# Exploring a minibinder's interface, variant by variant

The target is an HTH araC/xylS-type domain-containing protein.

Target sequence: MFYTDFSNNLVHNSETFPKTMSRPATPTPFTRQGDRVVDKSGVDLLQLAEEKGFNVKNVAEELGFTVIQLQRHVEAAIGLKPKDLFCNHRALLAKRMITEGMDLHDIGEKLGYLYYSHFCTDIKKFYGISPKQLEKKLRPDKVKK

Starting minibinder: MSVLEKAIAEAEKMFERFKAEGKTAAQYLLKVNKLIHRLLAQGLATDEDREEFIRRVREIMGPEGEEAFEFFKGIMSQ

Here is the predicted structure of the unmutated complex.
Amino acid sequence: MFYTDFSNNLVHNSETFPKTMSRPATPTPFTRQGDRVVDKSGVDLLQLAEEKGFNVKNVAEELGFTVIQLQRHVEAAIGLKPKDLFCNHRALLAKRMITEGMDLHDIGEKLGYLYYSHFCTDIKKFYGISPKQLEKKLRPDKVKK
Amino acid sequence: MSVLEKAIAEAEKMFERFKAEGKTAAQYLLKVNKLIHRLLAQGLATDEDREEFIRRVREIMGPEGEEAFEFFKGIMSQ
Repeated sequence: MFYTDFSNNLVHNSETFPKTMSRPATPTPFTRQGDRVVDKSGVDLLQLAEEKGFNVKNVAEELGFTVIQLQRHVEAAIGLKPKDLFCNHRALLAKRMITEGMDLHDIGEKLGYLYYSHFCTDIKKFYGISPKQLEKKLRPDKVKK
Repeated sequence: MSVLEKAIAEAEKMFERFKAEGKTAAQYLLKVNKLIHRLLAQGLATDEDREEFIRRVREIMGPEGEEAFEFFKGIMSQ
């Protein structure tokens, strides 16, 4: 006779959101504080990433980690690799800057893109449309003569 | 099927796939976040659609996903 409690014993990872959605607790110098991820000194990970042009290596170096160490620590804290977190945040920040009226070339520079064409490529990958098309959607009636 | 209904169906399918592959709640939320933001950026979804999509993702994840959902919900609301 097997276990008869279908809510606990016969459901593996296919019917309920399993514990594997949250990694088992692993020591990490990062903690969640509200919607922020901070290190033991209070350094905000995404704020630092913005300051370092969203470069994973430069963020790791600033915090005193190898890239592999940073990956392990961030995955343990929030279940994501830094590159994926940074890529998502960078794209959402770009959209916010466009909505606020910042010049597209200035956005690319501020987000750490060496070439404007790379900014365009990344925006198109994330949103499916170019920065100019995105700007038209977000600010249809704010274009000046 | 509406664009919103198709997006919800994709989020449901993705949830079952990610569970089977042993991926994290955060990995799932990042993918569905991209899905809805892409639709919003293209003008295919409204802010009202986003609110309903977010509600539906929370339901898909259930109580065990609540901690991850609360941490990441701000990202999906932009």

Every structure and binding effect described here is computed rather than measured.

## Variant 1

The starting binder is the first parent. Its Lys19 rests on target Phe17 and Pro18, Met61 has no steady contact, and Phe71 nestles among target Arg32, Gly34 through Val37, and Ile78. Does changing lysine 19 to methionine, methionine 61 to arginine and phenylalanine 71 to lysine help or hurt binding?

Result: It hurts predicted binding badly.

Met19 keeps the old contacts and Arg61 reaches target Phe17, but Lys71 disengages and the binder shifts. Losing the aromatic ring is the likeliest cause.

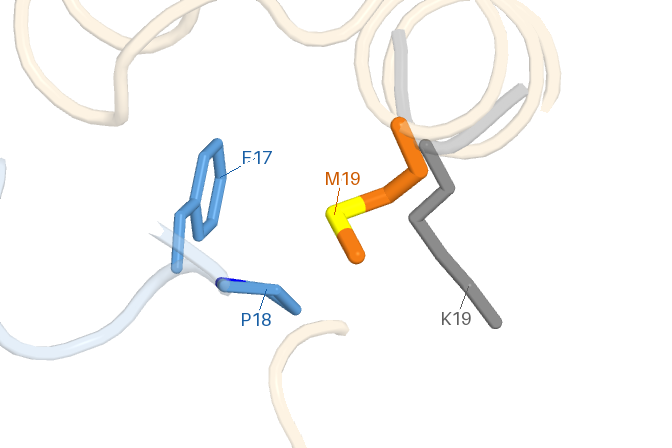
Lysine 19 to methionine by target Phe17 and Pro18 (blue), with the old side chain (gray) overlaid on the pose of the new one (orange). Here and below, any dashes link polar atoms that lie close in one sampled model; a bond that most other predictions lack is treated as absent in the text.

## Variant 2

Binder Arg38 hydrogen-bonds to the backbone of target Lys125 and, like Ala41, touches target Tyr127. Binder Glu64 meets target Phe17. With arginine 38 to alanine, alanine 41 to leucine and glutamate 64 to methionine, does the variant bind more or less avidly?

Result: Far less avidly, as modelled.

In a shifted pose, Leu41 adds target Leu134 and Lys137, while Met64 disengages. Ala38 cannot make arginine's hydrogen bond, which may explain part of the loss.

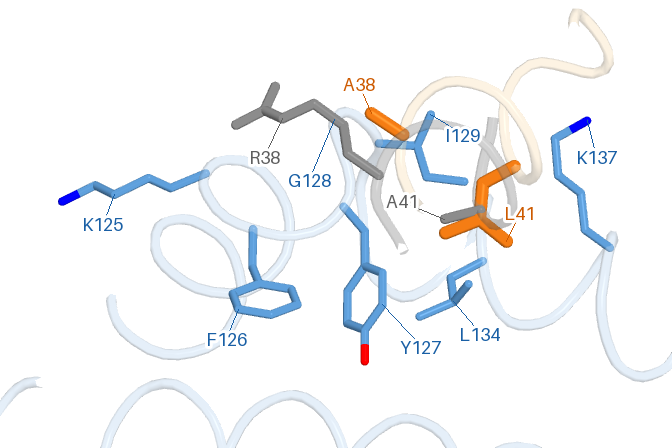
Alanine 41 to leucine and arginine 38 to alanine, near target Lys125, Tyr127 and Leu134.

## Variant 3

Binder Glu67 forms a salt bridge with target Arg32, while Ile54 and Lys73 lack steady contacts. How do isoleucine 54 to leucine, glutamate 67 to alanine and lysine 73 to arginine change affinity?

Result: Predicted affinity is about the same, and the parent stays.

Ala67 only grazes Arg32, and the other two remain unengaged. The salt bridge looks dispensable, though a new contact between binder Phe72 and target Ile78 could be compensating.

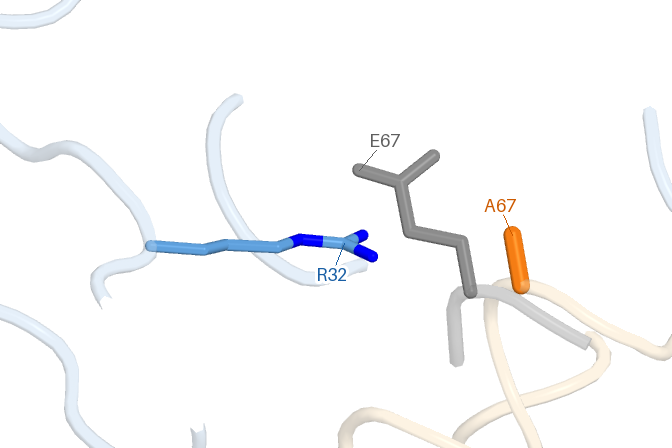
Glutamate 67 to alanine beside target Arg32.

## Variant 4

Binder Phe15 lies against target Phe17, and binder Phe72 against target Leu80. The binder's loop residue Thr24 touches target Met21 and hydrogen-bonds to the Gly79 backbone. Do phenylalanine 15 to isoleucine, threonine 24 to lysine and phenylalanine 72 to leucine alter the binder's hold?

Result: Yes, its predicted hold weakens.

The pose shifts, and all three positions lose their firm contacts. Smaller hydrophobic side chains and the missing hydrogen bond may each contribute.

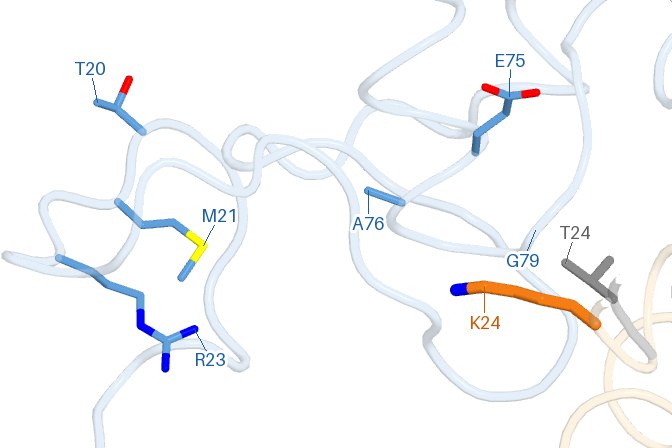
Threonine 24 to lysine near target Met21, Glu75 and Gly79.

## Variant 5

Binder Glu16 has no steady partner, Lys23 brushes target Thr20 and Met21, and Phe71 occupies the patch around target Val37 and Ile78. Do glutamate 16 to leucine, lysine 23 to valine and phenylalanine 71 to glutamate help or hurt?

Result: They hurt computed binding severely.

None of the new residues engages, and the binder adopts a different pose. Both charges have now failed to make contact from position 71, suggesting that this patch prefers a nonpolar group.

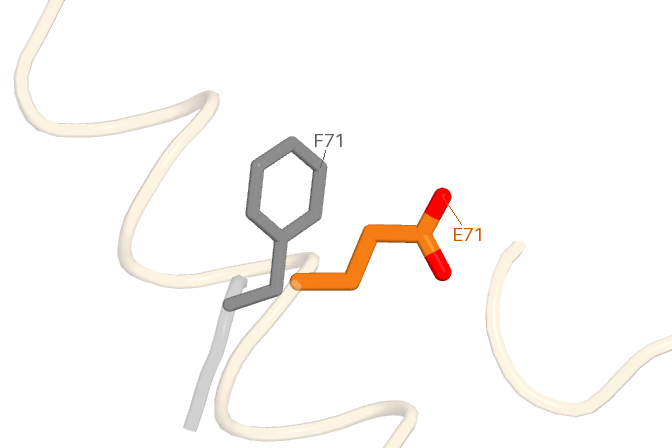
Phenylalanine 71 to glutamate, with the parent overlaid on the new pose.

## Variant 6

Binder Lys23 skims the target, Glu67 pairs with target Arg32, and the terminal Gln78 hydrogen-bonds to target Arg96. After lysine 23 to tyrosine, glutamate 67 to methionine and glutamine 78 to asparagine, is binding more or less avid?

Result: Less avid, by prediction.

The binder shifts and loses both polar interactions. Tyr23 only brushes target Thr4, and Asn78 target His89 and Leu92. Since variant 3 tolerates losing the salt bridge, asparagine's shorter reach is a plausible contributor.

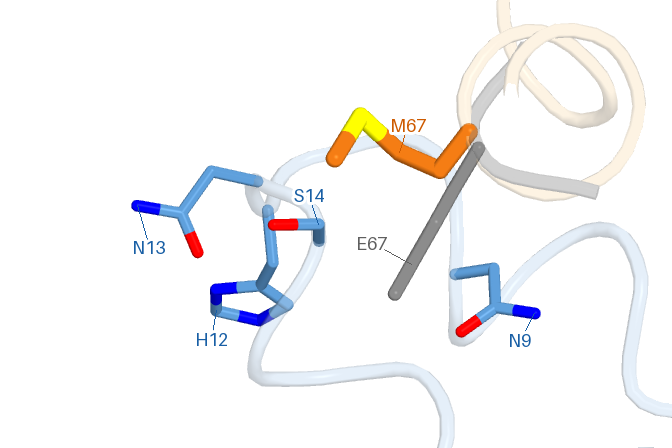
Glutamate 67 to methionine near target Asn9, His12 and Asn13, with the parent overlaid on the new pose.

## Variant 7

Lys19, in the binder's first helix, leans on target Phe17 and Pro18. What does lysine 19 to alanine do to affinity?

Result: It leaves modelled affinity roughly unchanged and is not kept.

Ala19 gives up both contacts, while binder Gln42 picks up target Ile129. The flexible lysine probably contributes little.

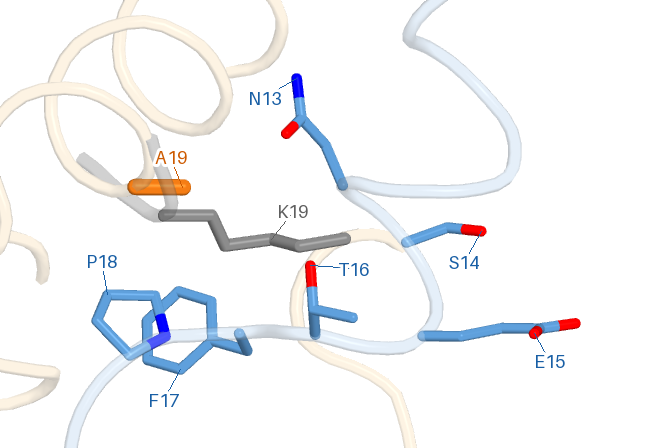
Lysine 19 to alanine beside target Thr16, Phe17 and Pro18.

## Variant 8

Binder Thr24 hydrogen-bonds to target Gly79, Ala25 shares a backbone hydrogen bond with target Met21, and both Ala25 and Glu64 touch target Phe17. Does the binder hold on differently with threonine 24 to serine, alanine 25 to proline and glutamate 64 to serine?

Result: Not really. The predicted hold is similar, so the parent remains.

Pro25 and Ser64 lose contact as the pose shifts, but Ser24, which also has a hydroxyl, preserves the Gly79 bond. That bond may matter more than packing around Phe17.

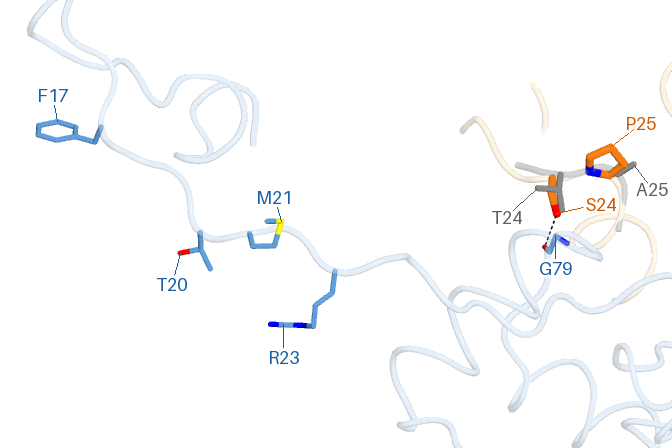
Threonine 24 to serine and alanine 25 to proline, near target Phe17, Met21 and Gly79.

## Variant 9

Binder Phe15 sits against target Phe17. Does phenylalanine 15 to tyrosine, which adds a hydroxyl to the ring, help or hurt?

Result: Neither, in the prediction, and the parent stays.

The binder shifts and Tyr15 has no lasting contact. Binder Ala25 and Glu64 also leave Phe17, another sign that this edge of the interface is forgiving.

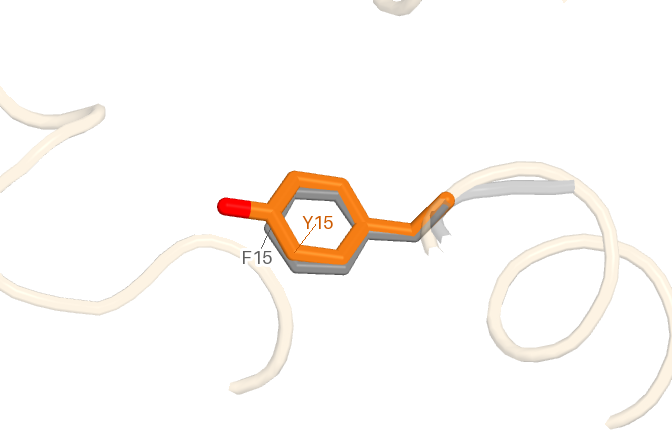
Phenylalanine 15 to tyrosine, with the parent overlaid on the new pose.

## Variant 10

Ile75, in the binder's fourth helix, contacts target Leu92. Does the isoleucine 75 to leucine variant bind more or less avidly?

Result: More avidly, as computed. It becomes the parent.

Leu75 meets target Leu46 instead, and binder Phe72 gains target Ile78, although binder Asn33 loses its hydrogen bond to target Asn88. Leucine branches farther from the backbone, which may suit both the helix and this hydrophobic surface.

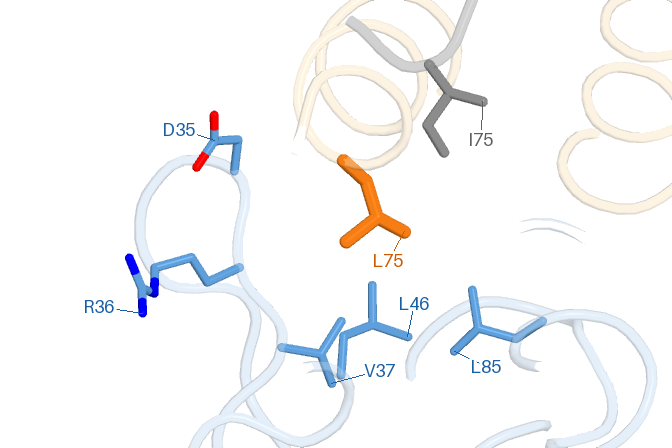
Isoleucine 75 to leucine near target Val37, Leu46 and Leu85, with the previous parent overlaid on the new pose.

## Variant 11

In the new parent, loop residue Lys23 has no steady target contact. How does lysine 23 to aspartate change affinity?

Result: It lowers the expected affinity.

Asp23 is also unengaged, yet the pose shifts. Binder Phe72 and Leu75 lose their newly gained packing, despite added hydrogen bonds elsewhere. The charge reversal may act indirectly, since local contacts offer no explanation.

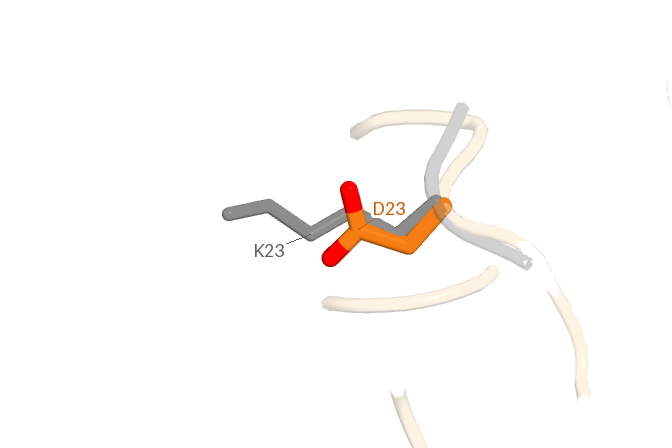
Lysine 23 to aspartate, with the parent overlaid on the new pose.

## Variant 12

Binder Met76 lightly contacts target Asn88 and Leu92. Does methionine 76 to arginine change the binder's hold?

Result: Yes, the modelled hold loosens.

Arg76 finds no stable partner and binder Phe72 leaves target Ile78, though binder Lys34 gains a hydrogen bond to target Lys125. A charged group probably suits the neighborhood of Leu92 poorly.

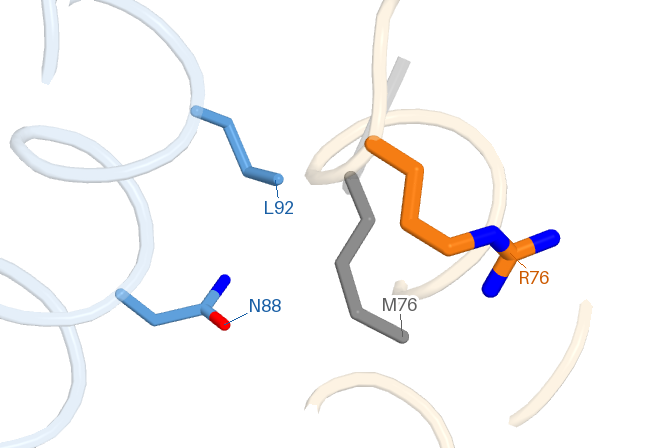
Methionine 76 to arginine beside target Asn88 and Leu92.

## Variant 13

Binder Tyr28 has no steady contact, Arg38 engages target Lys125 and Tyr127, and Glu64 now touches target Thr16. Do tyrosine 28 to arginine, arginine 38 to glutamine and glutamate 64 to lysine help or hurt?

Result: They hurt predicted binding.

Gln38 hydrogen-bonds to the backbone of target Phe126 instead, while Arg28 and Lys64 find no partners. The binder shifts and loses packing at Thr24, Phe72 and Leu75, a likely cost that cannot be assigned to one replacement.

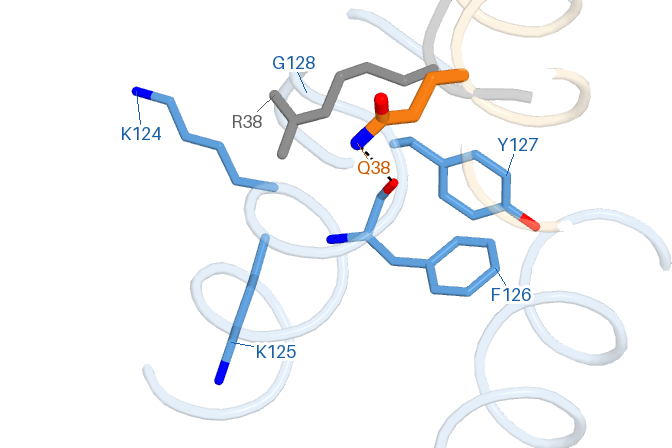
Arginine 38 to glutamine near target Lys125, Phe126 and Tyr127.

## Variant 14

Binder Ala26 rests on target Gly79 and Leu80. Binder Met76 grazes target Asn88 and Leu92, and Ser77 grazes target Arg96. With alanine 26 to glycine, methionine 76 to leucine and serine 77 to asparagine, is binding more or less avid?

Result: More avid, by prediction. All three replacements join the parent.

The Leu76 backbone hydrogen-bonds to target Asn88, while Gly26 and Asn77 make only glancing contacts. Binder Leu75 moves from target Leu46 to Val37 and Leu85, and binder Lys34 bonds to the target's Lys125 backbone. The fourth helix may seat better, though no replacement can be credited alone.

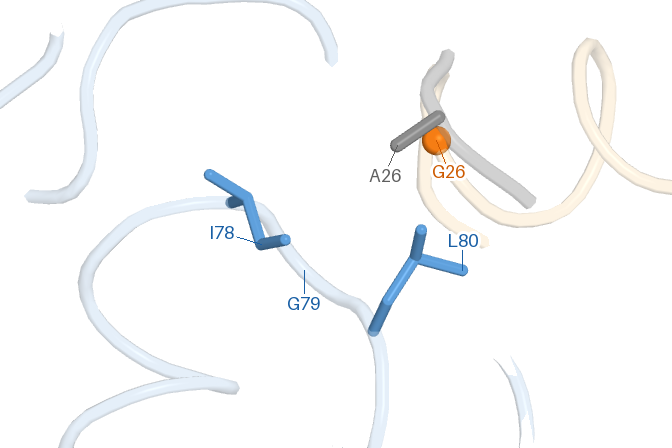
Alanine 26 to glycine beside target Ile78, Gly79 and Leu80.

## Variant 15

Binder Phe71 now contacts target Arg32, Asp35 and Ile78, and binder Asn77 brushes target Leu92. Binder Gln78 touches target His89 and hydrogen-bonds with Asp35, Arg36 and Arg96. How do phenylalanine 71 to leucine, asparagine 77 to aspartate and glutamine 78 to aspartate affect affinity?

Result: They lower computed affinity sharply.

Leu71 loses target Asp35, Asp77 stays peripheral, and Asp78 retains only its backbone bond to target Arg96. Reduced packing and a dismantled hydrogen-bond network probably share the blame.

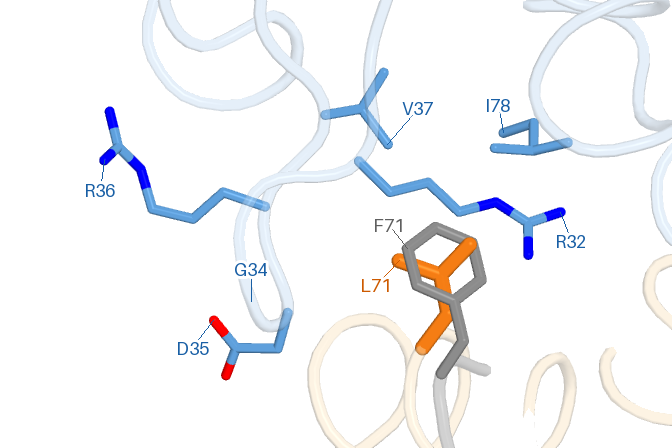
Phenylalanine 71 to leucine among target Arg32, Asp35 and Ile78.

## Variant 16

In this parent, Phe15 touches target Phe6 and Phe17. Does the binder hold on differently with phenylalanine 15 to leucine?

Result: Not really. The expected hold is much the same, and the parent stays.

Leu15 keeps Phe17 and loses Phe6, so an aromatic ring appears unnecessary here.

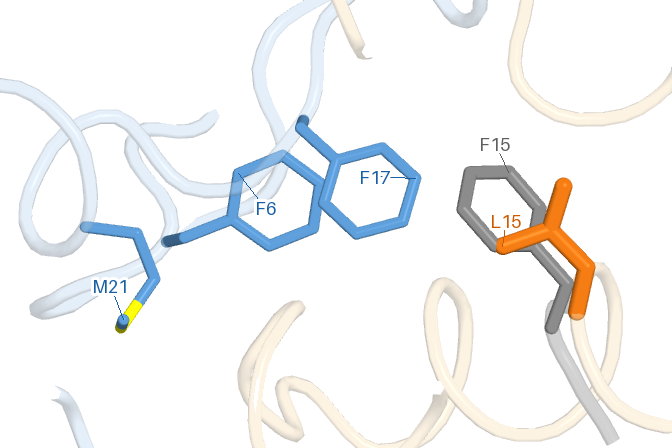
Phenylalanine 15 to leucine near target Phe6, Phe17 and Met21.

## Variant 17

Binder Gly22 has no steady contact, Ala41 sits on target Tyr127, and Asn77 skims target Leu92. Do glycine 22 to histidine, alanine 41 to leucine and asparagine 77 to isoleucine help or hurt?

Result: They hurt modelled binding.

His22 and Ile77 are unengaged. Leu41 adds target Ile129, Leu134 and Lys137, but binder Lys34 and Gln42 lose hydrogen bonds to the target backbone. The extra bulk may disturb its neighbors. As in variant 2, more contact at position 41 does not guarantee a gain.

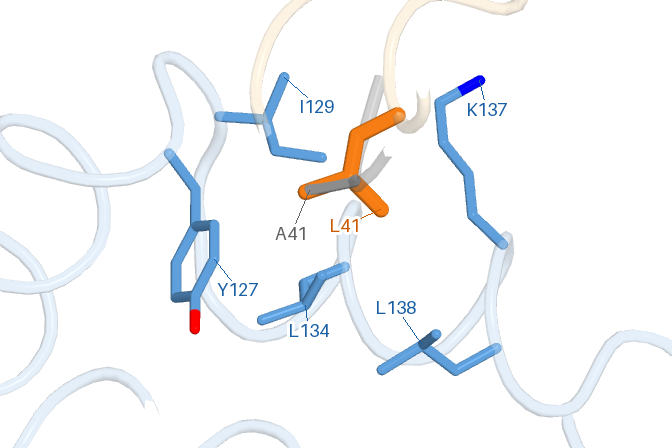
Alanine 41 to leucine near target Tyr127, Ile129, Leu134 and Lys137.

## Variant 18

Binder Thr24 hydrogen-bonds to target Gly79, Asn33 grazes target Asn88 and Leu92, and Thr46 lies in a binder loop without steady contacts. With threonine 24 to serine, asparagine 33 to valine and threonine 46 to aspartate, does the variant bind more or less avidly?

Result: Far less avidly, according to the prediction.

Local contacts hardly change, but the pose shifts. Binder Phe72 leaves target Ile78, and Leu75 trades target Val37 and Leu85 for Leu92. Serine is tolerated in variant 8, so suspicion falls on Asp46 or on Val33, a poor helix former.

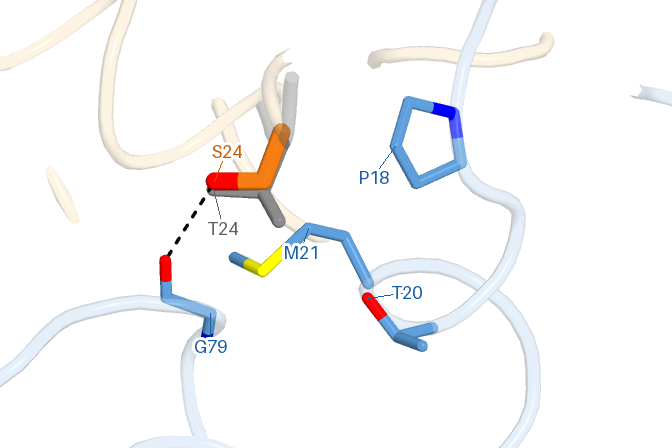
Threonine 24 to serine near target Met21 and Gly79.

## What this target wants from a binder

The best design is variant 14, with far better predicted binding than the start. It carries isoleucine 75 to leucine, alanine 26 to glycine, methionine 76 to leucine and serine 77 to asparagine.

Final sequence: MSVLEKAIAEAEKMFERFKAEGKTAGQYLLKVNKLIHRLLAQGLATDEDREEFIRRVREIMGPEGEEAFEFFKGLLNQ

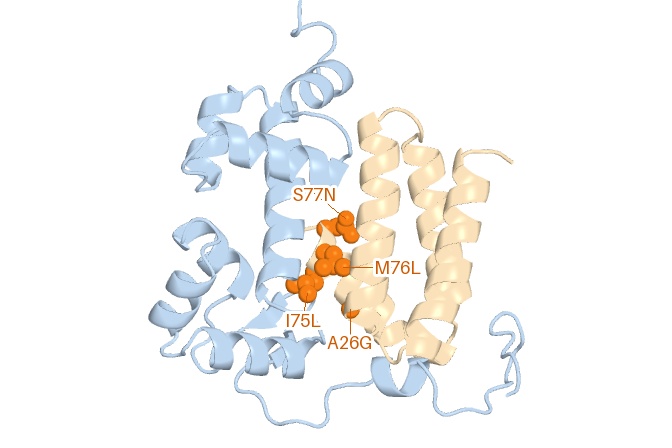
The final complex, with the target pale blue, the binder pale orange and the replaced side chains as orange spheres.

The predictions favor a hydrophobic face on the binder's fourth helix: Phe71 and Phe72 against target Ile78, and Leu75 against target Val37 and Leu85. Leucine at 75 is the only gain traced to a single replacement. They also favor a nonpolar residue at binder position 76 and a glutamine at 78 that can reach target Asp35 and Arg36.

On the second helix, binder Leu30 covers target Leu80, and binder His37 meets target Leu92. The long polar side chains of Lys34, Arg38 and Gln42 bond to the target backbone at Lys125 and Tyr127, with the binder's small Ala41 alongside. A small hydroxyl side chain at binder position 24 appears to suit target Gly79.

Binder positions 15 and 19 look tolerant, and the Glu67 salt bridge seems optional. The predictions argue against aspartate at 23 and arginine at 76. With less certainty, because the replacements come in groups, they also disfavor a charged or smaller residue at 71, shorter side chains at 38 and 78, and added bulk at 41.